# Minibinder design against a Streptomyces tetratricopeptide repeat protein

The target is a tetratricopeptide repeat protein from Streptomyces.

Target sequence: MIHAKLGDLTAAEEHLHLALDIHGLDRKRTRAIVLADLGHVQLKRGNSETALATWREFLDCADGVQSVRINDGLTNIAARVTSMPDSRAAAELGERIAARA

Starting binder sequence: MKFDEDDFELLEDLLDLGKKAKSKKEIESLLFVFFMQFGPELAKASSGGKPSKEAIEAMEKFIKEMEEFAKKL

The predicted pose of the binder on its target:
């Protein structure tokens, strides 16, 4: 496993940001998949407000897109936000995910 | 485990971006996304898991083509 398994979260975030720069705005499914991963790396780095903003962008990007990998991402994000009981942003994300189902 | 159409479309998207990449670093970042998303399937193949032959071939082709793109940069 490359950087994420070795605890090199800085390199992981740099790769995900660069991948987003290649995508532009025209590949919504792939962009959403990368945004979901980026939010998890940001949260692991302790940047919870940043992760929640990234996941809001994920949800905007995934709107109307059907994908097994996006559905997996939604499930994982929903689980994470339930562990943030004092965050209005996390509660809003959880509500958006639930409404999508 | 078989790849569905969504998995093949993700690989095609990543290949198309690799074709348009302007640096070896961009290729490395696309490979990073690939390994984050498909690494478990590759690990299952190595440890006796059962990804389909089509899935294995698609992932191997992807890696080979990305390496070829990188050589031209």
């Amino acid at each position: 496993m490359i950087h994420a398994k070795l605890g090199d979260l800085t390199a992981a975030e740099e790769h995900l940001h660069l991948a987003l720069d290649i995508h532009g705005l025209d590949r919504k499914r792939t962009r959403a998949i990368v945004l979901a991963d980026l939010g998890h790396v940001q949260l692991k780095r302790g940047n919870s407000e940043t992760a929640l903003a990234t996941w809001r962008e994920f949800l905007d990007c995934a709107d109307g897109v059907q994908s097994v990998r996006i559905n997996d991402g939604l499930t994982n994000i929903a689980a994470r936000v339930t562990s943030m009981p004092d965050s209005r942003a996390a509660a809003e994300l959880g509500e958006r995910i639930a409404a999508r189902a | 485990m078989k790849f569905d159409e969504d998995d093949f479309e993700l690989l095609e998207d990543l290949l198309d971006l690799g074709k348009k990449a302007k640096s070896k670093k961009e290729i490395e970042s696309l490979l990073f996304v690939f390994f984050m998303q498909f690494g478990p399937e590759l690990a299952k193949a190595s440890s006796g898991g059962k990804p389909s032959k089509e899935a294995i071939e698609a992932m191997e082709k992807f890696i080979k083509e990305m390496e070829e793109f990188a050589k031209k940069l």

All structures and changes in binding described here are computed predictions, not experimental observations.

(1) M36P replaces a methionine in binder helix 2 that rests against target L16 and D37. The candidate is predicted to bind worse, so the starting design remains the parent, the best design so far. Proline keeps neither contact and probably also disturbs the helix, since it cannot donate a backbone hydrogen bond.

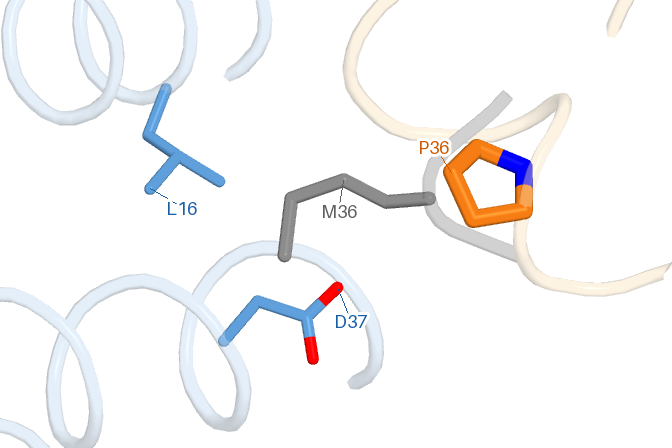
M36P, with the old side chain in gray, the new one in orange, and target L16 and D37 in blue. In every panel, a dashed line is a polar contact in that particular model; the discussion ignores those that don't recur across predictions.

(2) K20R changes a helix 1 lysine that has no stable contact with the target. Predicted affinity is about the same, and the mutation is not kept. The arginine lies near target R27, a like charge, and finds no favorable partner.

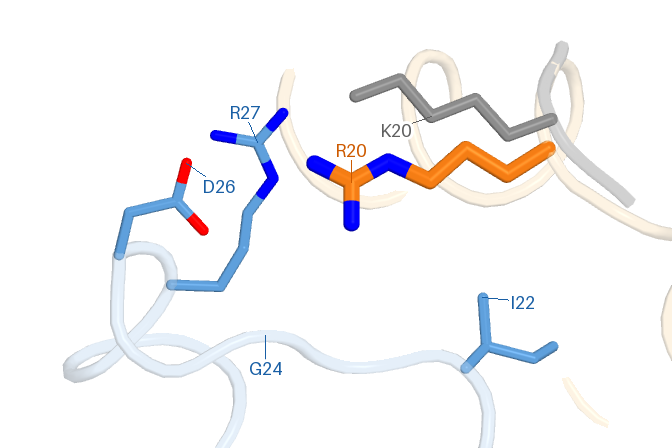
K20R with target I22, G24, D26 and R27.

(3) L17A shortens a helix 1 leucine touching target I22 and H23. In helix 2, K25R and E26Q change two residues lying against target L18, the glutamate also against I22. The candidate is about as likely to bind, by the model, and the parent stays. Binder A17 meets target L25, R25 adds a salt bridge to target E14, and Q26 retains only target I22. Gains and losses may cancel.

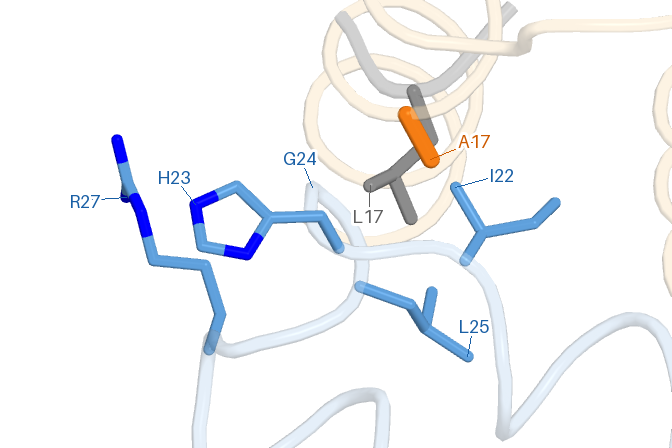
L17A with target I22, H23, G24, L25 and R27.

(4) G49K puts lysine in a binder loop where glycine makes no lasting target contact. Predicted binding is essentially unchanged, and glycine stays. The lysine does not engage the target either, which probably explains the result.

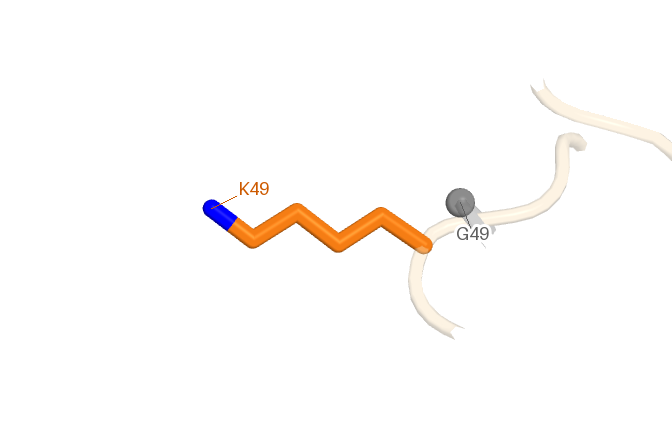
G49K, with no target residue near enough to show.

(5) M1N changes the binder's first residue, a loop methionine with no regular partner on the target. Predicted affinity increases, and this candidate becomes the parent. The asparagine forms no stable contact here, and binder F32 loses touch with target I2, so the contacts do not explain the gain.

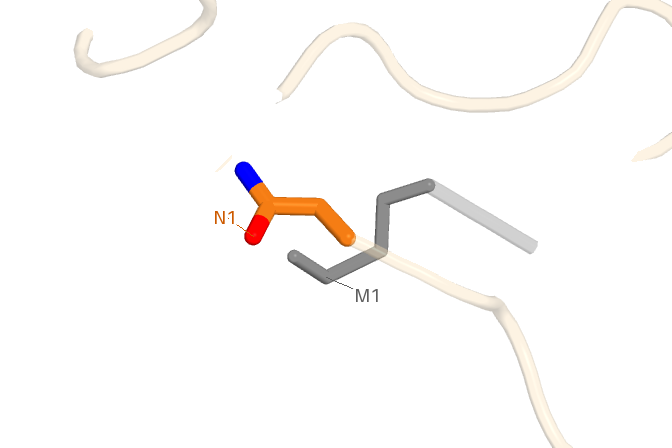
M1N, with no target residue in range.

(6) F38T removes a helix 2 aromatic ring that lies against target R69. The result is a poorer predicted binder and is dropped. Threonine only grazes R69, and other contacts go too, including the salt bridge from binder D6 to target R29. The broad ring may support the arginine in a way that a short side chain cannot.

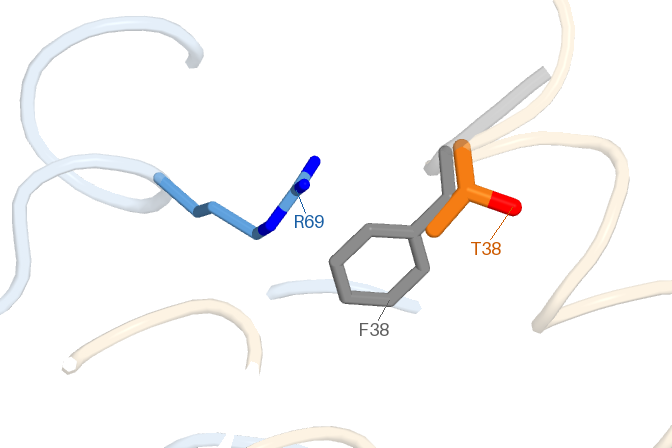
F38T beside target R69.

(7) This candidate combines D4K, at a loop residue that brushes target V68, with K20E, near target R27, and L42Y, at a helix 2 position off the interface. It is predicted to bind about as well as the parent, which stays. Binder K4 settles against V68, while E20 and Y42 find no partner. Removing the like charge near R27 may be offset by binder D6 losing its salt bridge to target R29.

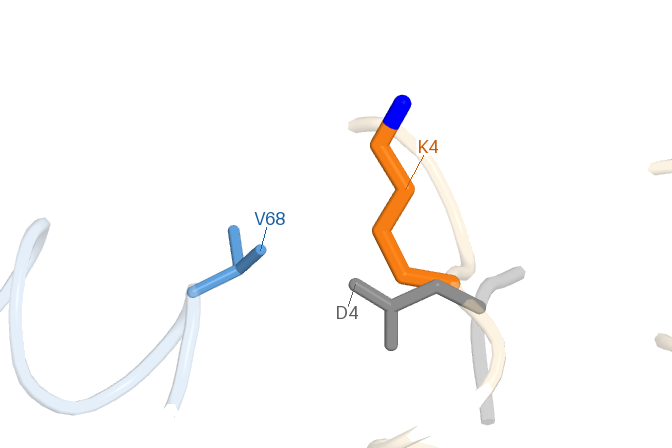
D4K beside target V68.

(8) L42Y is now made alone, replacing a leucine that has no consistent target contact. Predicted affinity holds level, and leucine is retained. Tyrosine also stays off the target, so its ring and hydroxyl seem to add nothing.

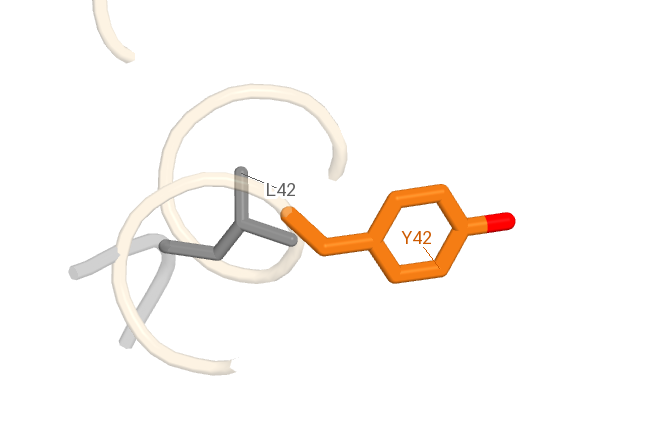
L42Y, with no target residue close enough to draw.

(9) L10F enlarges a helix 1 leucine nestled against target T30, I33 and R69. The candidate is a comparable predicted binder and is not adopted. Phenylalanine touches the same residues, suggesting that this patch accepts either hydrophobic side chain.

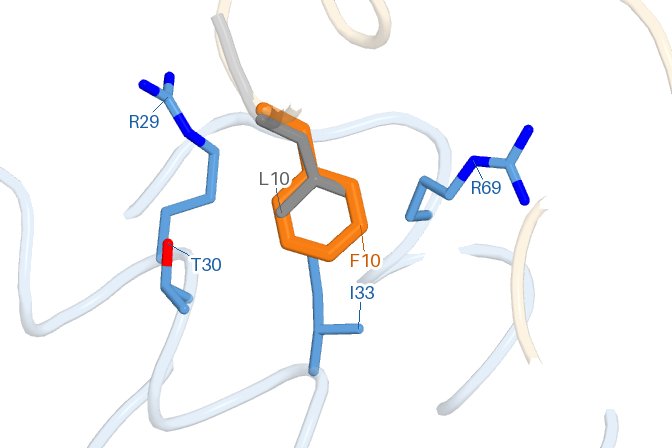
L10F with target R29, T30, I33 and R69.

(10) In helix 1, D16N neutralizes an aspartate salt-bridged to target R27, and L17M replaces a leucine touching target I22 and L25. In helix 2, E28K reverses a charge that skims target H15. Predicted binding is much the same, and the parent stands. Binder N16 hardly reaches R27, M17 keeps target I22, and K28 remains peripheral. The salt bridge from position 16 appears dispensable, at least in this combination.

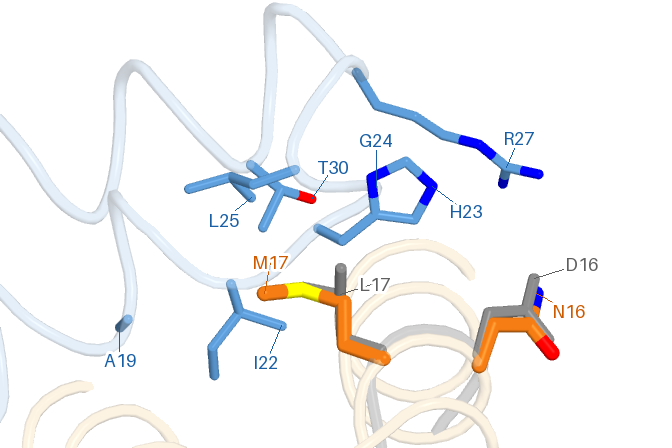
L17M and D16N with target A19, I22, H23, G24, L25, R27 and T30.

(11) D7N alters a helix 1 aspartate salt-bridged to target R69, and E26I replaces the glutamate on target L18 and I22. With them comes Q37R, at a helix 2 glutamine that touches target I33 and hydrogen-bonds to target D37 and R69. The candidate is far less likely to bind, by the model, and is discarded. It cannot be placed reliably on the target, so its contacts are unknown. Removing an acid and adding a positive charge beside R69 could cause repulsion, though no single mutation can be blamed.

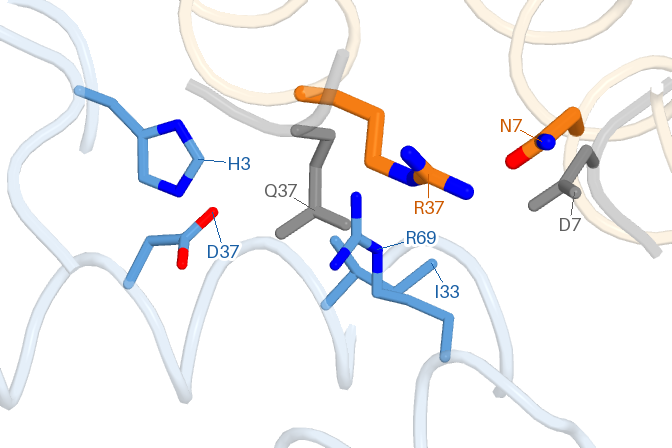
Q37R and D7N with target H3, I33, D37 and R69.

(12) S29R, F32A and F38W all fall in helix 2. The serine hydrogen-bonds to target H15 and touches L18; binder F32 covers target L6, A12, H15 and L16; and binder F38 leans on target R69. Predicted affinity decreases sharply, and the parent is kept. No dependable binding arrangement emerges. Crowding at position 29, lost hydrophobic contact at 32 and an oversized ring at 38 are all plausible causes.

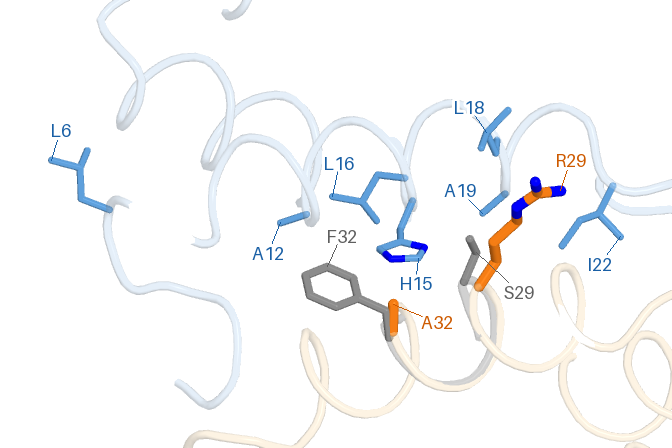
S29R and F32A with target L6, A12, H15, L16, L18, A19 and I22.

(13) E26Q, V33A and Q37S change three helix 2 residues: the glutamate on target L18 and I22, a valine on target V34, and the glutamine linking target I33, D37 and R69. This candidate is expected to be a much weaker binder and is set aside. Binder Q26 keeps only target I22, A33 scarcely reaches target L16 and V34, and S37 retains just the backbone hydrogen bond to R69. Since E26Q is tolerated in candidate 3, the two shortened side chains are the likelier cause.

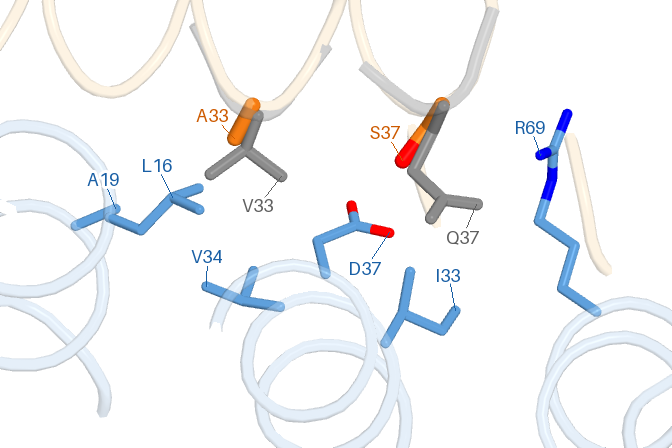
Q37S and V33A with target L16, A19, I33, V34, D37 and R69.

(14) D7Q replaces the aspartate paired with target R69, K20A trims the lysine near target R27, and E26F swaps out the glutamate on target L18 and I22. The candidate is predicted to bind far worse, so none is carried forward. Binder Q7 touches R69 without a salt bridge, A20 has no partner, and F26 lies on target L18 and A19. Both binder positions 26 and 30 lose target I22. The missing charge pair, the bulky ring or both may be responsible.

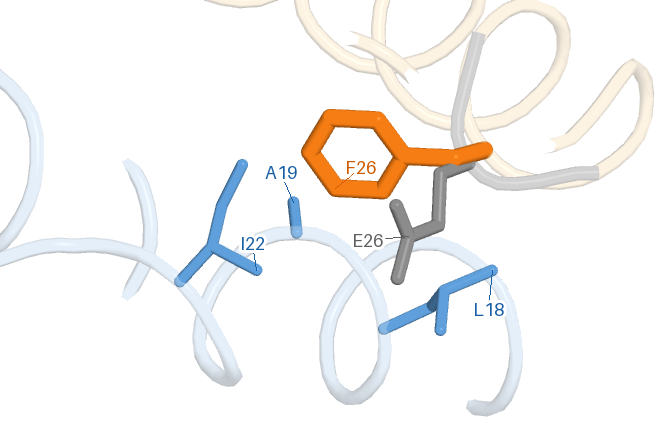
E26F with target L18, A19 and I22.

(15) D16Q and K20Y change the aspartate salt-bridged to target R27 and the lysine near it, while M36H replaces the methionine on target L16 and D37. Predicted affinity shows little change, leaving the parent in place. Binder Q16 rests on R27, Y20 reaches target H23, and H36 keeps target D37. The tolerance of histidine here suggests that proline's cost comes from helix strain or from losing D37 as well as L16.

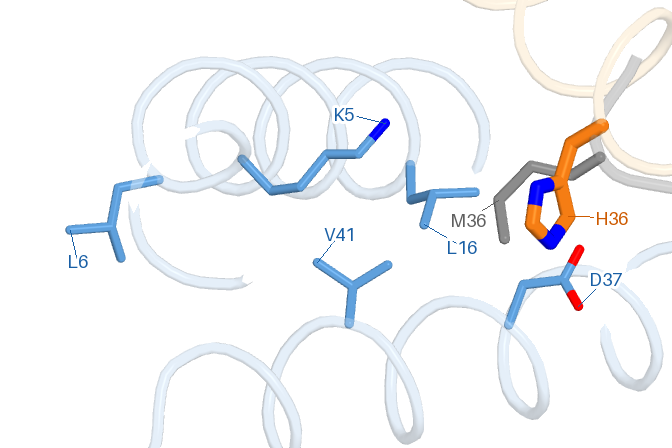
M36H with target K5, L6, L16, D37 and V41.

(16) D6N, L10F and D13E run along helix 1. Binder D6 pairs with target R29 and touches S67; L10 sits on target T30, I33 and R69; and D13 pairs with target R27 and hydrogen-bonds to T30. The candidate is a better predicted binder and becomes the parent. Binder N6 keeps only S67, and F10 covers T30 and I33. Binder E13 now forms a salt bridge with target R29 and hydrogen-bonds to both the side chain and backbone of T30, while binder Q37 loses its side-chain hydrogen bond to R69. Glutamate's longer reach may help, and L10F alone is neutral, but the gain can be assigned only to the combination.

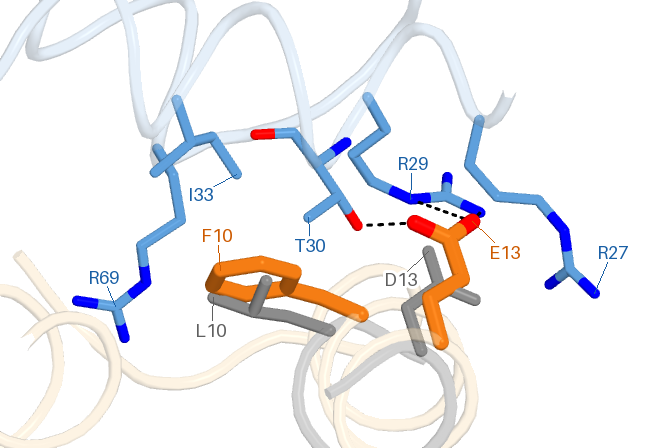
D13E and L10F with target R27, R29, T30, I33 and R69.

(17) N1D changes the terminal asparagine, which in this parent hydrogen-bonds to target D72. E9V replaces a helix 1 glutamate salt-bridged to target R29, and V33G removes the side chain on target V34. The candidate is a much poorer predicted binder and is not kept. Its position on the target is too uncertain to assign contacts. Repulsion from D72, a lost salt bridge and a flexible glycine in helix 2 could each contribute.

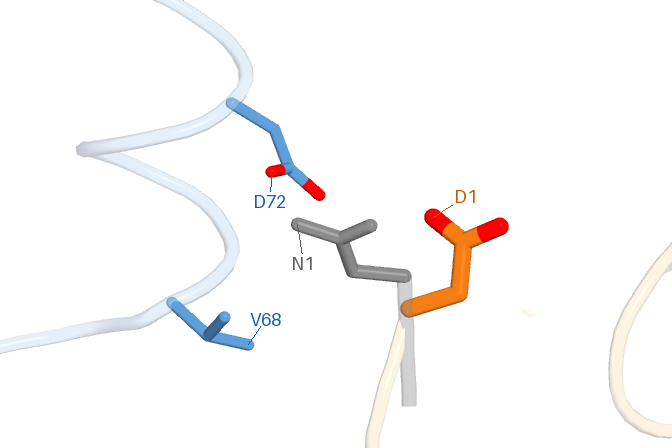
N1D laid onto the parent's pose, with target V68 and D72.

The best design overall is candidate 16, which carries M1N, D6N, L10F and D13E and is predicted to bind better than the starting design.

Final binder sequence: NKFDENDFEFLEELLDLGKKAKSKKEIESLLFVFFMQFGPELAKASSGGKPSKEAIEAMEKFIKEMEEFAKKL

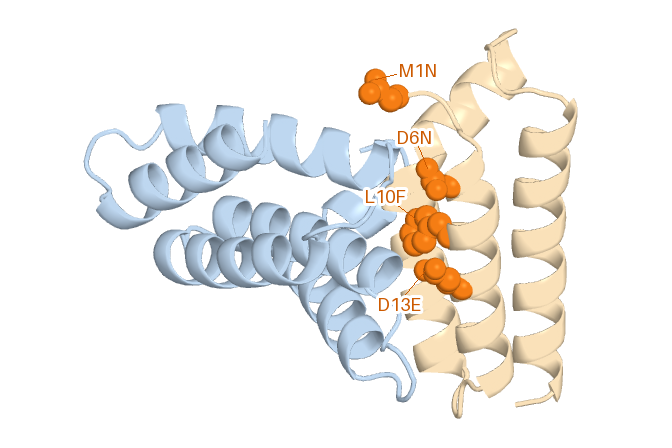
The final complex, with the target in pale blue, the binder in pale orange and side chains that differ from the start as orange spheres.

The predictions favor a binder whose helix 1 offers acids to the target's arginines: D7 to R69, and E9 and E13 to R29. Between them, leucine or phenylalanine at binder position 10 covers target T30 and I33. Not every acid is needed, since positions 6 and 16 accept amides in the combinations tried. Asparagine is favored over methionine at position 1, while positions 20, 42 and 49 seem to matter little.

On helix 2, the favored design has a small polar S29 at target H15, an aromatic F32 over target A12 and L16, and a hydrophobic V33 on target V34. Binder Q37 is long enough to hydrogen-bond to target D37, and the ring of binder F38 lies against target R69. The predictions argue directly against proline at binder position 36 and threonine at 38. On the less certain evidence of combined mutations, they also discourage neutralizing binder D7, placing a bulky hydrophobic residue at 26, enlarging S29, shrinking F32 or V33, and replacing Q37 with a short or positively charged side chain.